Student: A lone tryptophan lies among phenylalanines at this site on the bleomycin resistance protein from Phyllobacteriaceae, and the binder is an antibody Fv.

The target is: MDTTTIENCTPFVRVASMKLAIPFYSSIGFKEDWRRQFDSAFPIFLSVSRDGVRLFLSEHAGDGVLGTRLFLNVSDVDHFHAECVSNGVSVDEAPQDMAFGVRQMSLRDVDGNVLVFATPLPRRLF

The starting design is: VH: EVQLVESGGGLVQPGGSLRLSCATSGFTFIDYSLSWVRQPPGKALEWLGFINHENRDYTTEYSASVKGRFSISRDNSQSILYLQMNTLRAEDSATYYCARTEYDIVGLAYWGQGTSVTVSS VL: DIVMTQSPSSLAVSAGEKVTMSCKSSQSLRYFFSTKNLLAWYQQKPGQSPKLLIYWASKRASGVPDRFTGSGSGTDFTLTINGVQAEDLAVYYCKQLYKSSTFGGGTKLELK

Predicted complex (target, then binder):
């Protein structure tokens, strides 16, 4: 009765225009799962996913602020970077090793949301 | 200041046509969806439809009561909203309002003064 | 096709009294990741255009006096006027923005 588990996390990512946001997230392999909109003028709410990672994209100001930051672990950030380049995606920061033990890159969407993609560096042994 | 001013109302025969205008000022017109609402004398308000903003490619939606007979359009260079009414009936007699849709608050915060349409033989 | 039902159709009260009127929708107006409800209240004084009074079921629009209070959720909504004044003579409409935007039939407030 008194125990339960948190199963996963789906971040809300605020976007100003779904028309402009969808090409960006599609270009990095996120696919639309479903959408919700009351009338056609109402702010659009969209679920997108890739590789089991889900994001909620929302035009509704009450669902968050523009310009949030997400940290995503990827199995091979250099391969992901090559994928981005081949799809014509503008890279914010190219992959580099960080002092805190990851190799990371970043992308920036049209609304200034930052997606950081990182792969853990091997533990250093002497 | 936000302003909406309707015009073009008048007397029209059953089966006739009429075009209403809504002149707007005080806001960036292409950023907003705009609605038409009517009110027959002594009766309730009735939403008729709207035309979307630029981000939705100016698409339209209509109530079932007017779909196929009425059309909504906009002149973005002049900031004017239109309602084309065809095949008019006696029950279309009403005061017609234009209003700006406020999707941040999900309401119609700005209304024109209305223009009167009478469909009578 | 959301039907909005308002009651009563009219009522008469004395100045200073508390007034409550009802708006019911045929389906829930709740925004599915929020406590917000897609319902607005409008006031229309004689010979005037409608004026937005309440949005999100409970938030007063700019310039609306504190005596106006919106409440309720889901399918049942209430507009309350605490201490009716002469200038409150109007018809009050609720409106949903969930699908194909519809108004209720209105409640006419009269002062006796």

Tutor: Nothing here is made or tested, so every structure and binding effect is a prediction. Numbering runs sequentially along each chain. Binder residues carry VH or VL, and unlabelled ones are the target's. The baseline is the best design so far.

Student: How does VH Asn55Asp affect binding?

Tutor: Predicted binding improves, so this becomes the baseline. The CDR-H2 residue keeps its hydrogen bond to Ser17, but stops resting against it and brings a negative charge near Glu59. Those contacts don't explain the gain.

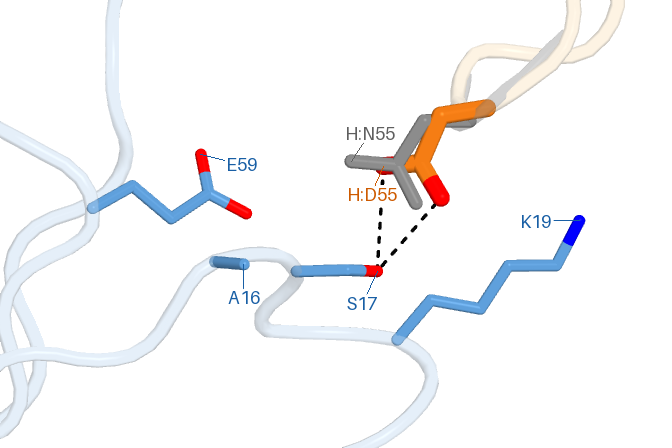
VH Asn55Asp near Ser17, Lys19 and Glu59, with the old side chain gray, the new one orange and target residues blue. Here and below, any dashes link polar atoms that lie close in one sampled model; the description keeps to bonds found in a majority of the models.

Student: Does VH Asp55Trp with VL Phe33Gln and Lys36Gln at least match the baseline?

Tutor: No, it is predicted to fall far short, with no reliable placement. VL Phe33, in CDR-L1, lies against Phe12, Phe45 and Phe56, while VL Lys36 has no steady contact. Losing that ring or the VH Asp55 bond to Ser17 could be responsible.

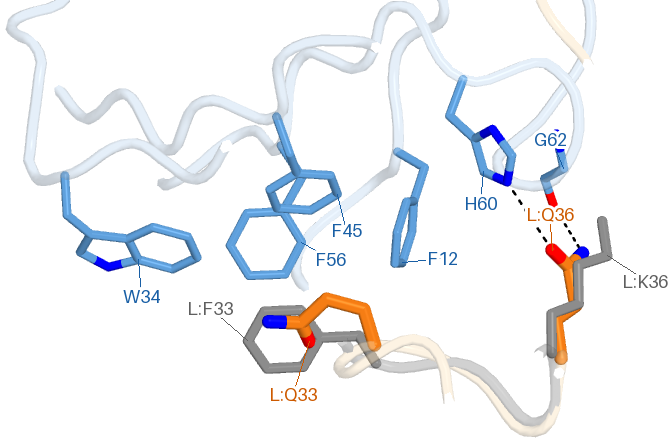
VL Phe33Gln and Lys36Gln, with Phe12, Phe45 and His60.

Student: Are VH Asn52Asp and Asp104Thr with VL Ser101Leu a gain or a loss?

Tutor: A large predicted loss, again without a dependable pose. In the baseline, VH Asn52 in CDR-H2 hydrogen-bonds to Ser40 and touches Ala41, VH Asp104 meets Ala61, and VL Ser101 has no regular partner. Aspartate lacks asparagine's hydrogen-bond donor, but no edit is isolated.

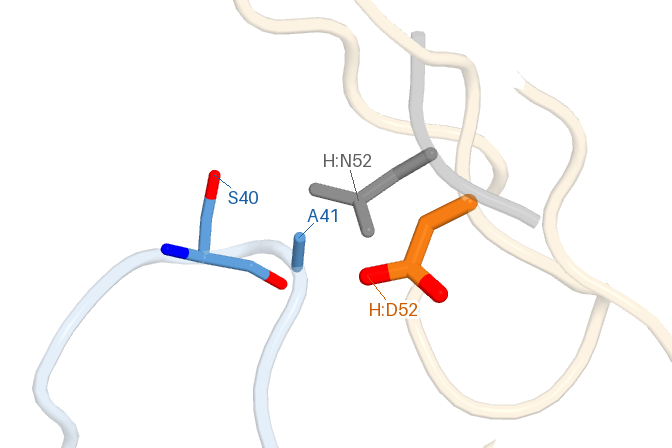
VH Asn52Asp, with Ser40 and Ala41.

Student: What do VH Asp55Ser and VL Leu38His do?

Tutor: They greatly impair modelled binding. The serine only grazes Ser17 and Lys19. VL Leu38, in CDR-L1, spans Phe38 and Phe42, whereas the more polar histidine keeps only Phe42. Either loss may matter.

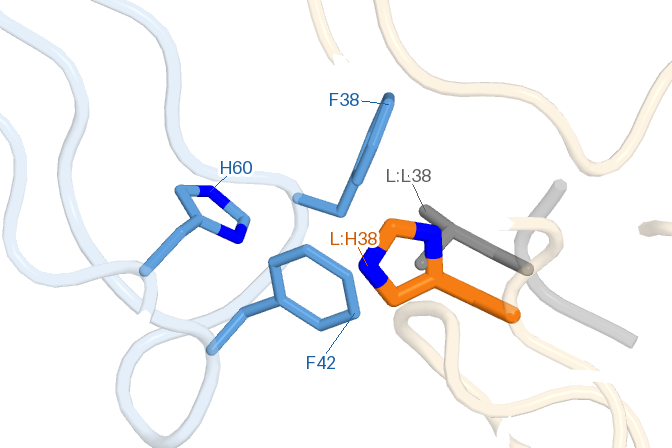
VL Leu38His, with Phe38 and Phe42.

Student: Does the binder attach better after VH Phe50Pro with VL Phe33Ser and Trp56Tyr?

Tutor: No, it is expected to attach far less well. VH Phe50, in CDR-H2, covers Asp39 and Ala41, but proline keeps only Ala41. The serine leaves the aromatic patch. New bonds, including VL Tyr56 to His60 and VH Asp104 to Arg14, apparently cannot compensate.

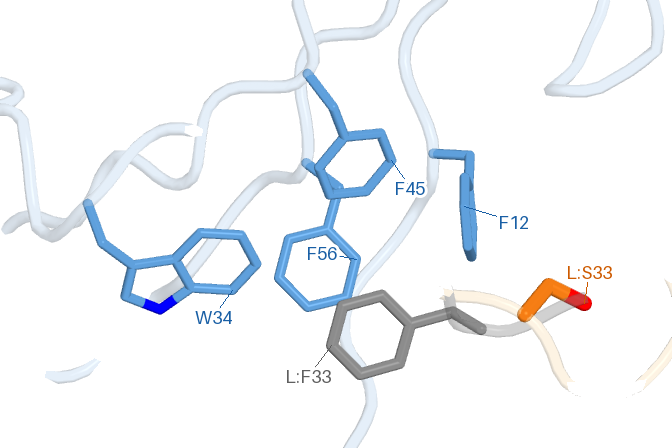
VL Phe33Ser, with Phe12, Trp34, Phe45 and Phe56.

Student: What is the effect of VL Phe33His?

Tutor: Predicted binding is essentially unaltered, and the baseline stays. Histidine keeps Phe12 and Phe45, loses Phe56, and gains a hydrogen bond to Asp63 as VL Tyr31 loses its own. A flat ring may be enough here.

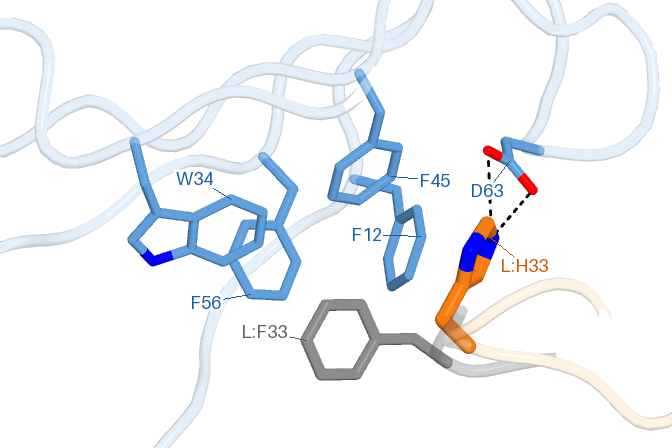
VL Phe33His, with Phe12, Phe45, Phe56 and Asp63.

Student: Does VH Asn52Leu with Asp55Ser keep up with the baseline?

Tutor: No, it falls far below in the prediction, and its placement is uncertain. Leucine's side chain cannot hydrogen-bond to Ser40, and serine may be too short for Ser17, so CDR-H2 could be losing two anchors.

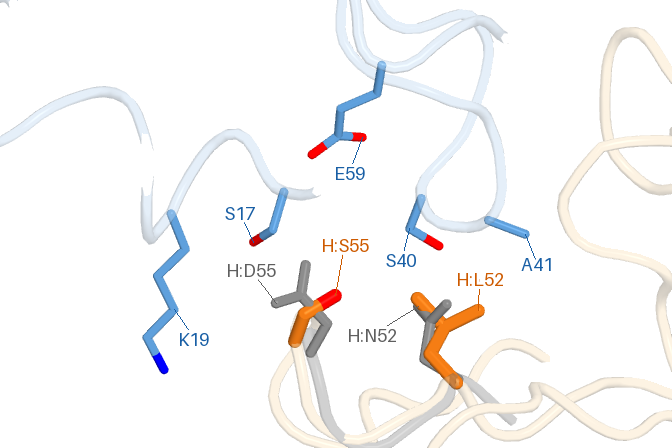
VH Asn52Leu and Asp55Ser, with Ser17, Ser40 and Ala41.

Student: Is VH Thr101Ile a gain or a loss?

Tutor: Neither, as computed, so it isn't kept. Neither side chain steadily reaches the target from this CDR-H3 position, although VH Tyr103 picks up contact with Pro43.

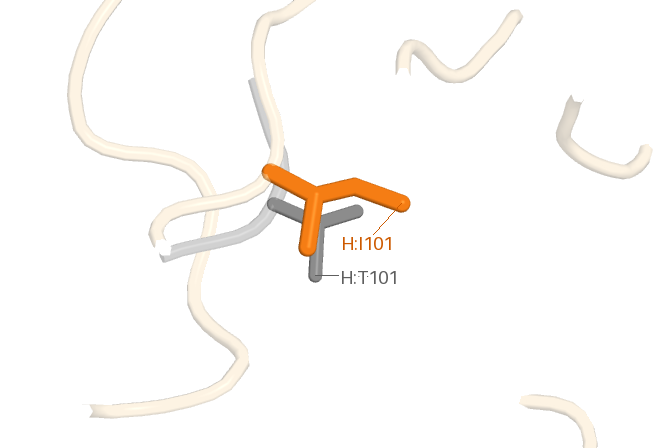
VH Thr101Ile, with no target residue close enough to draw.

Student: What happens with VH Val106Trp and VL Ser101Gly?

Tutor: Modelled binding is about unchanged, and the baseline stands. In CDR-H3, tryptophan keeps valine's contact with Phe42 and adds Pro43, while VL position 101 still has no steady partner. There seems to be room for bulk, without a clear reward.

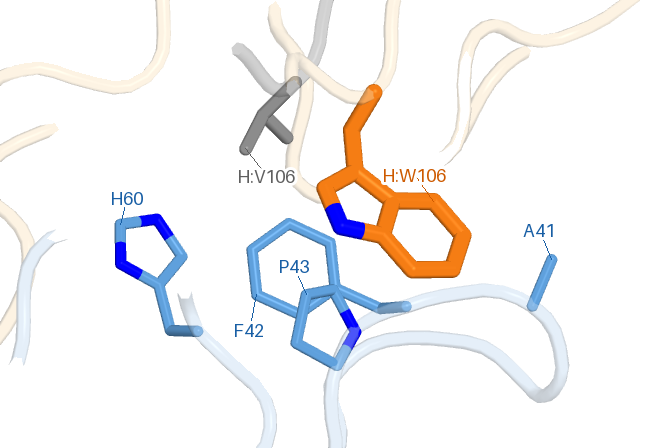
VH Val106Trp, with Phe42 and Pro43.

Student: Does VH Asn52Tyr make it attach better?

Tutor: No, predicted attachment is far poorer, with no trustworthy pose. This edit stands alone, which suggests the small amide suits Ser40 and Ala41 particularly well. Replacing it could also account for the losses with aspartate and leucine.

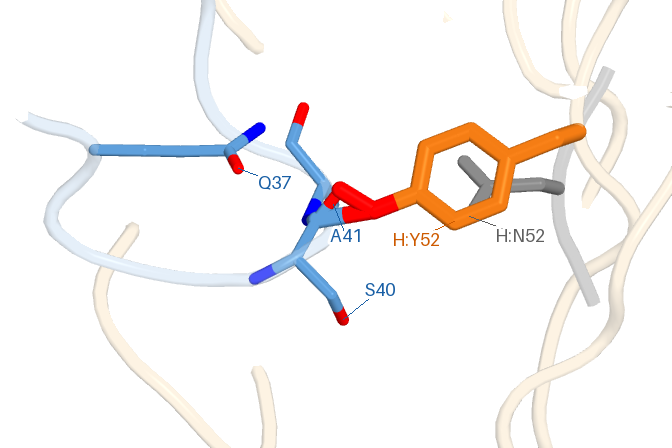
VH Asn52Tyr, with Gln37, Ser40 and Ala41.

Student: How does binding respond to VH Phe50Asn with VL Leu38Arg?

Tutor: It suffers badly in the prediction. Asparagine gives up the ring's contact with Asp39 and merely brushes Ser40 and Ala41. Arginine keeps Phe38 but loses Phe42. Both put polar groups where hydrophobic ones probably fit better.

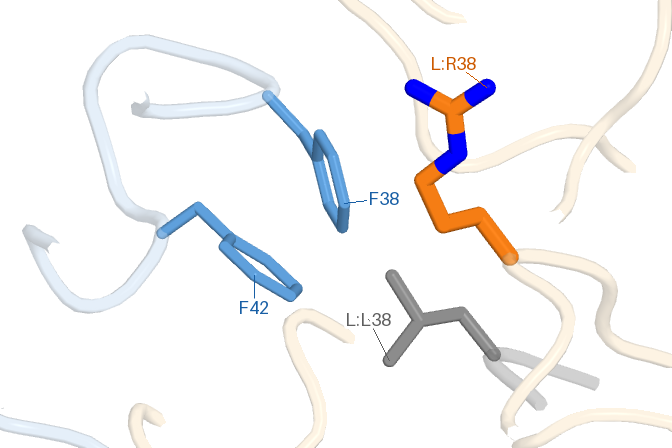
VL Leu38Arg, with Phe38 and Phe42.

Student: Do VL Leu38Val and Tyr98Lys reach the baseline's level?

Tutor: Yes, they are predicted to surpass it, and both carry forward. Valine still touches Phe38 and Phe42. In CDR-L3, lysine retains tyrosine's contact with Phe38 and adds a backbone-to-backbone hydrogen bond with Asp39. VL Lys36 also bonds to His60, while VL Phe33 loses Phe12. The credit can't be divided.

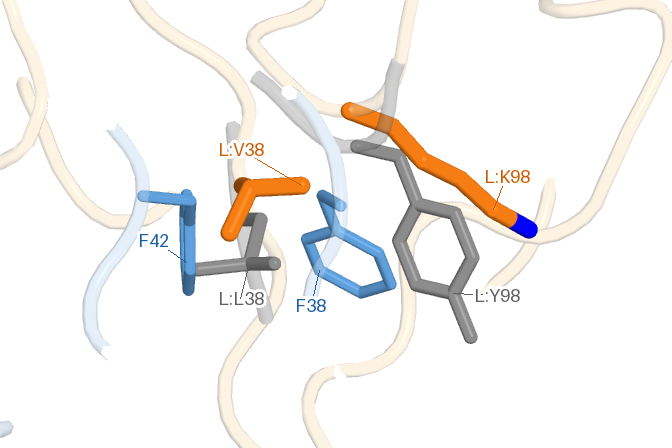
VL Leu38Val and Tyr98Lys, with Phe38 and Phe42.

Student: Would VH Phe50Val and Asp55Glu with VL Lys99Ser be a gain or a loss?

Tutor: A large computed loss. Glutamate keeps the Ser17 bond and reaches the backbone of Met18 and Lys19, and VL position 99 has no steady contact either way. Valine leaves Asp39 and Ala41, making it the likeliest cause, though VH Phe50 is never replaced alone.

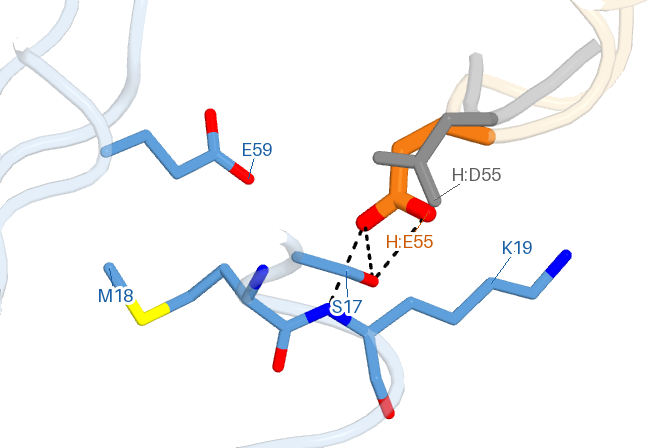
VH Asp55Glu, with Ser17, Met18, Lys19 and Glu59.

Student: What does VL Phe32Leu do?

Tutor: It impairs predicted binding. The CDR-L1 ring spans Arg36, Gln37, Phe38 and Phe45, whereas leucine holds only Arg36 and Phe45. The VL Lys36 bond to His60 also goes. A broad aromatic face seems to suit this spot.

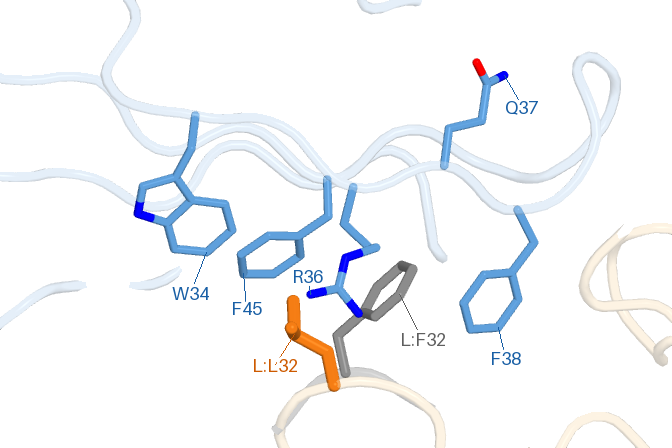
VL Phe32Leu, with Arg36, Gln37, Phe38 and Phe45.

Student: Is attachment better after VH Val106Met with VL Tyr31Met and Leu97Ser?

Tutor: Yes, it is expected to be better, and all three join the baseline. VH Met106 adds Phe38 to its Phe42 contact. In CDR-L1, VL Met31 trades Phe42, His60 and Asp63 for Phe38. In CDR-L3, VL Ser97 settles against Phe42, which leucine only skimmed. VL Ser100 gains a backbone bond to Asp39, though VL Val38 loses Phe42. Flexible methionines may fit around Phe38 well, but no edit is isolated.

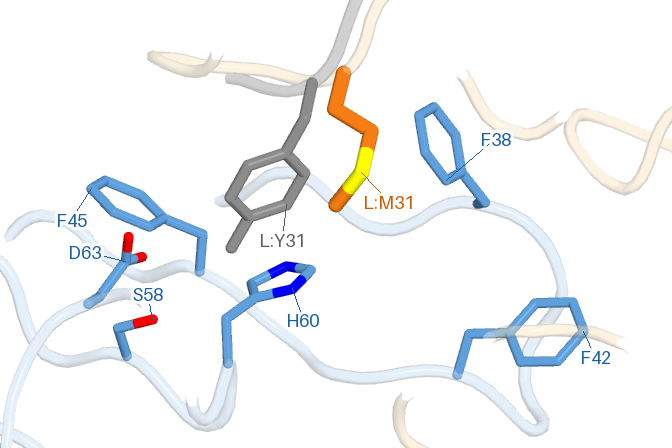
VL Tyr31Met, with Phe38, Phe42, His60 and Asp63.

Student: What is the effect of VH Arg56Lys with VL Phe33Glu and Ser101Pro?

Tutor: Modelled binding suffers greatly, and the pose shifts. In CDR-H2, lysine keeps the salt bridge to Glu59 but loses arginine's bonds to the backbone of Ser40 and Phe42, and its contact with Ile44. Glutamate pairs with Arg36 but leaves Phe56, and proline hardly reaches the target. VH Asn52 also loses its Ser40 bond. Salt bridges apparently don't make up for all that.

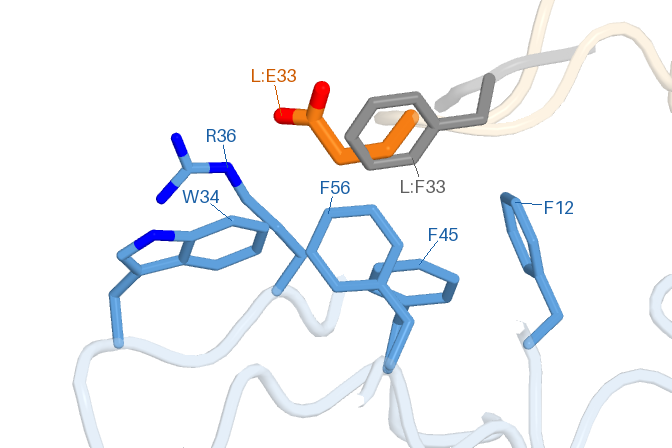
VL Phe33Glu, with Trp34, Arg36, Phe45 and Phe56.

Student: Does VH Tyr103Phe with VL Ser97Met match the baseline?

Tutor: No, it is predicted to fall far short. The CDR-H3 ring still meets Ala41, Phe42 and Pro43, but without its hydroxyl it loses a hydrogen bond to Glu59. Methionine only skims Asp39 and Phe42, where serine sits snugly. Either could be responsible.

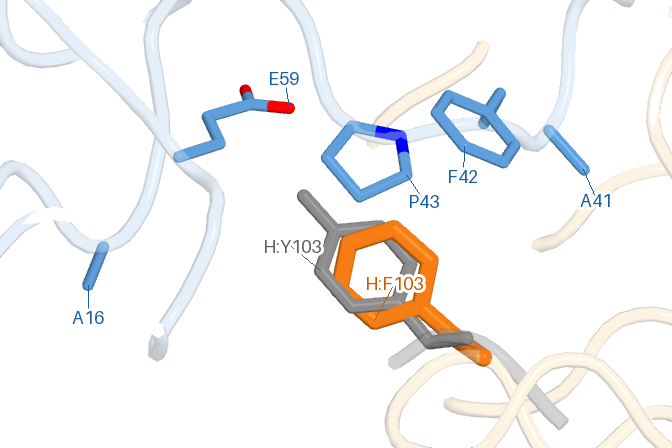
VH Tyr103Phe, with Ala41, Phe42, Pro43 and Glu59.

Student: Which design is best overall?

Tutor: The one carrying VH Asn55Asp and Val106Met with VL Tyr31Met, Leu38Val, Leu97Ser and Tyr98Lys, accumulated over three steps. It is predicted to bind far better than the start, with a confidently modelled interface.

Its sequence is: VH: EVQLVESGGGLVQPGGSLRLSCATSGFTFIDYSLSWVRQPPGKALEWLGFINHEDRDYTTEYSASVKGRFSISRDNSQSILYLQMNTLRAEDSATYYCARTEYDIMGLAYWGQGTSVTVSS VL: DIVMTQSPSSLAVSAGEKVTMSCKSSQSLRMFFSTKNVLAWYQQKPGQSPKLLIYWASKRASGVPDRFTGSGSGTDFTLTINGVQAEDLAVYYCKQSKKSSTFGGGTKLELK

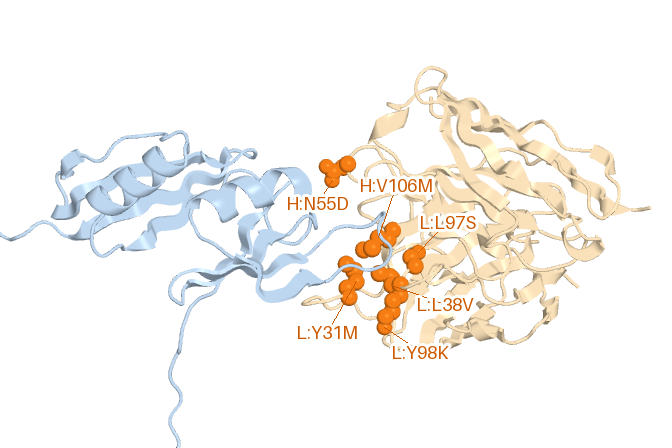
The final complex, with the target pale blue, the binder pale orange and side chains that differ from the start as orange spheres.

Student: So what does this target want?

Tutor: The predictions favor enclosing its loop from Phe38 to Pro43. Phe38 takes aliphatic contacts from VH Met106 and VL Met31, Val38 and Lys98. Phe42 takes VH Met106, VH Tyr103 and the small VL Ser97. Beside them, the surface around Trp34, Arg36 and Phe45 suits rings at VL positions 32 and 33, with histidine tolerated at 33.

On the polar side, they favor the small amide of VH Asn52 at Ser40, VH Asp55 at Ser17, and VH Asp57 opposite Lys19. VH Arg56 and the VH Tyr103 hydroxyl engage Glu59, while VH Phe50 covers Asp39 and Ala41.

The clearest things to avoid are replacing VH Asn52 and trading the VL Phe32 ring for leucine. With less certainty, because those edits come in groups, the predictions also disfavor shrinking VH Phe50, putting polar residues at VL position 38, and removing the ring at VL position 33.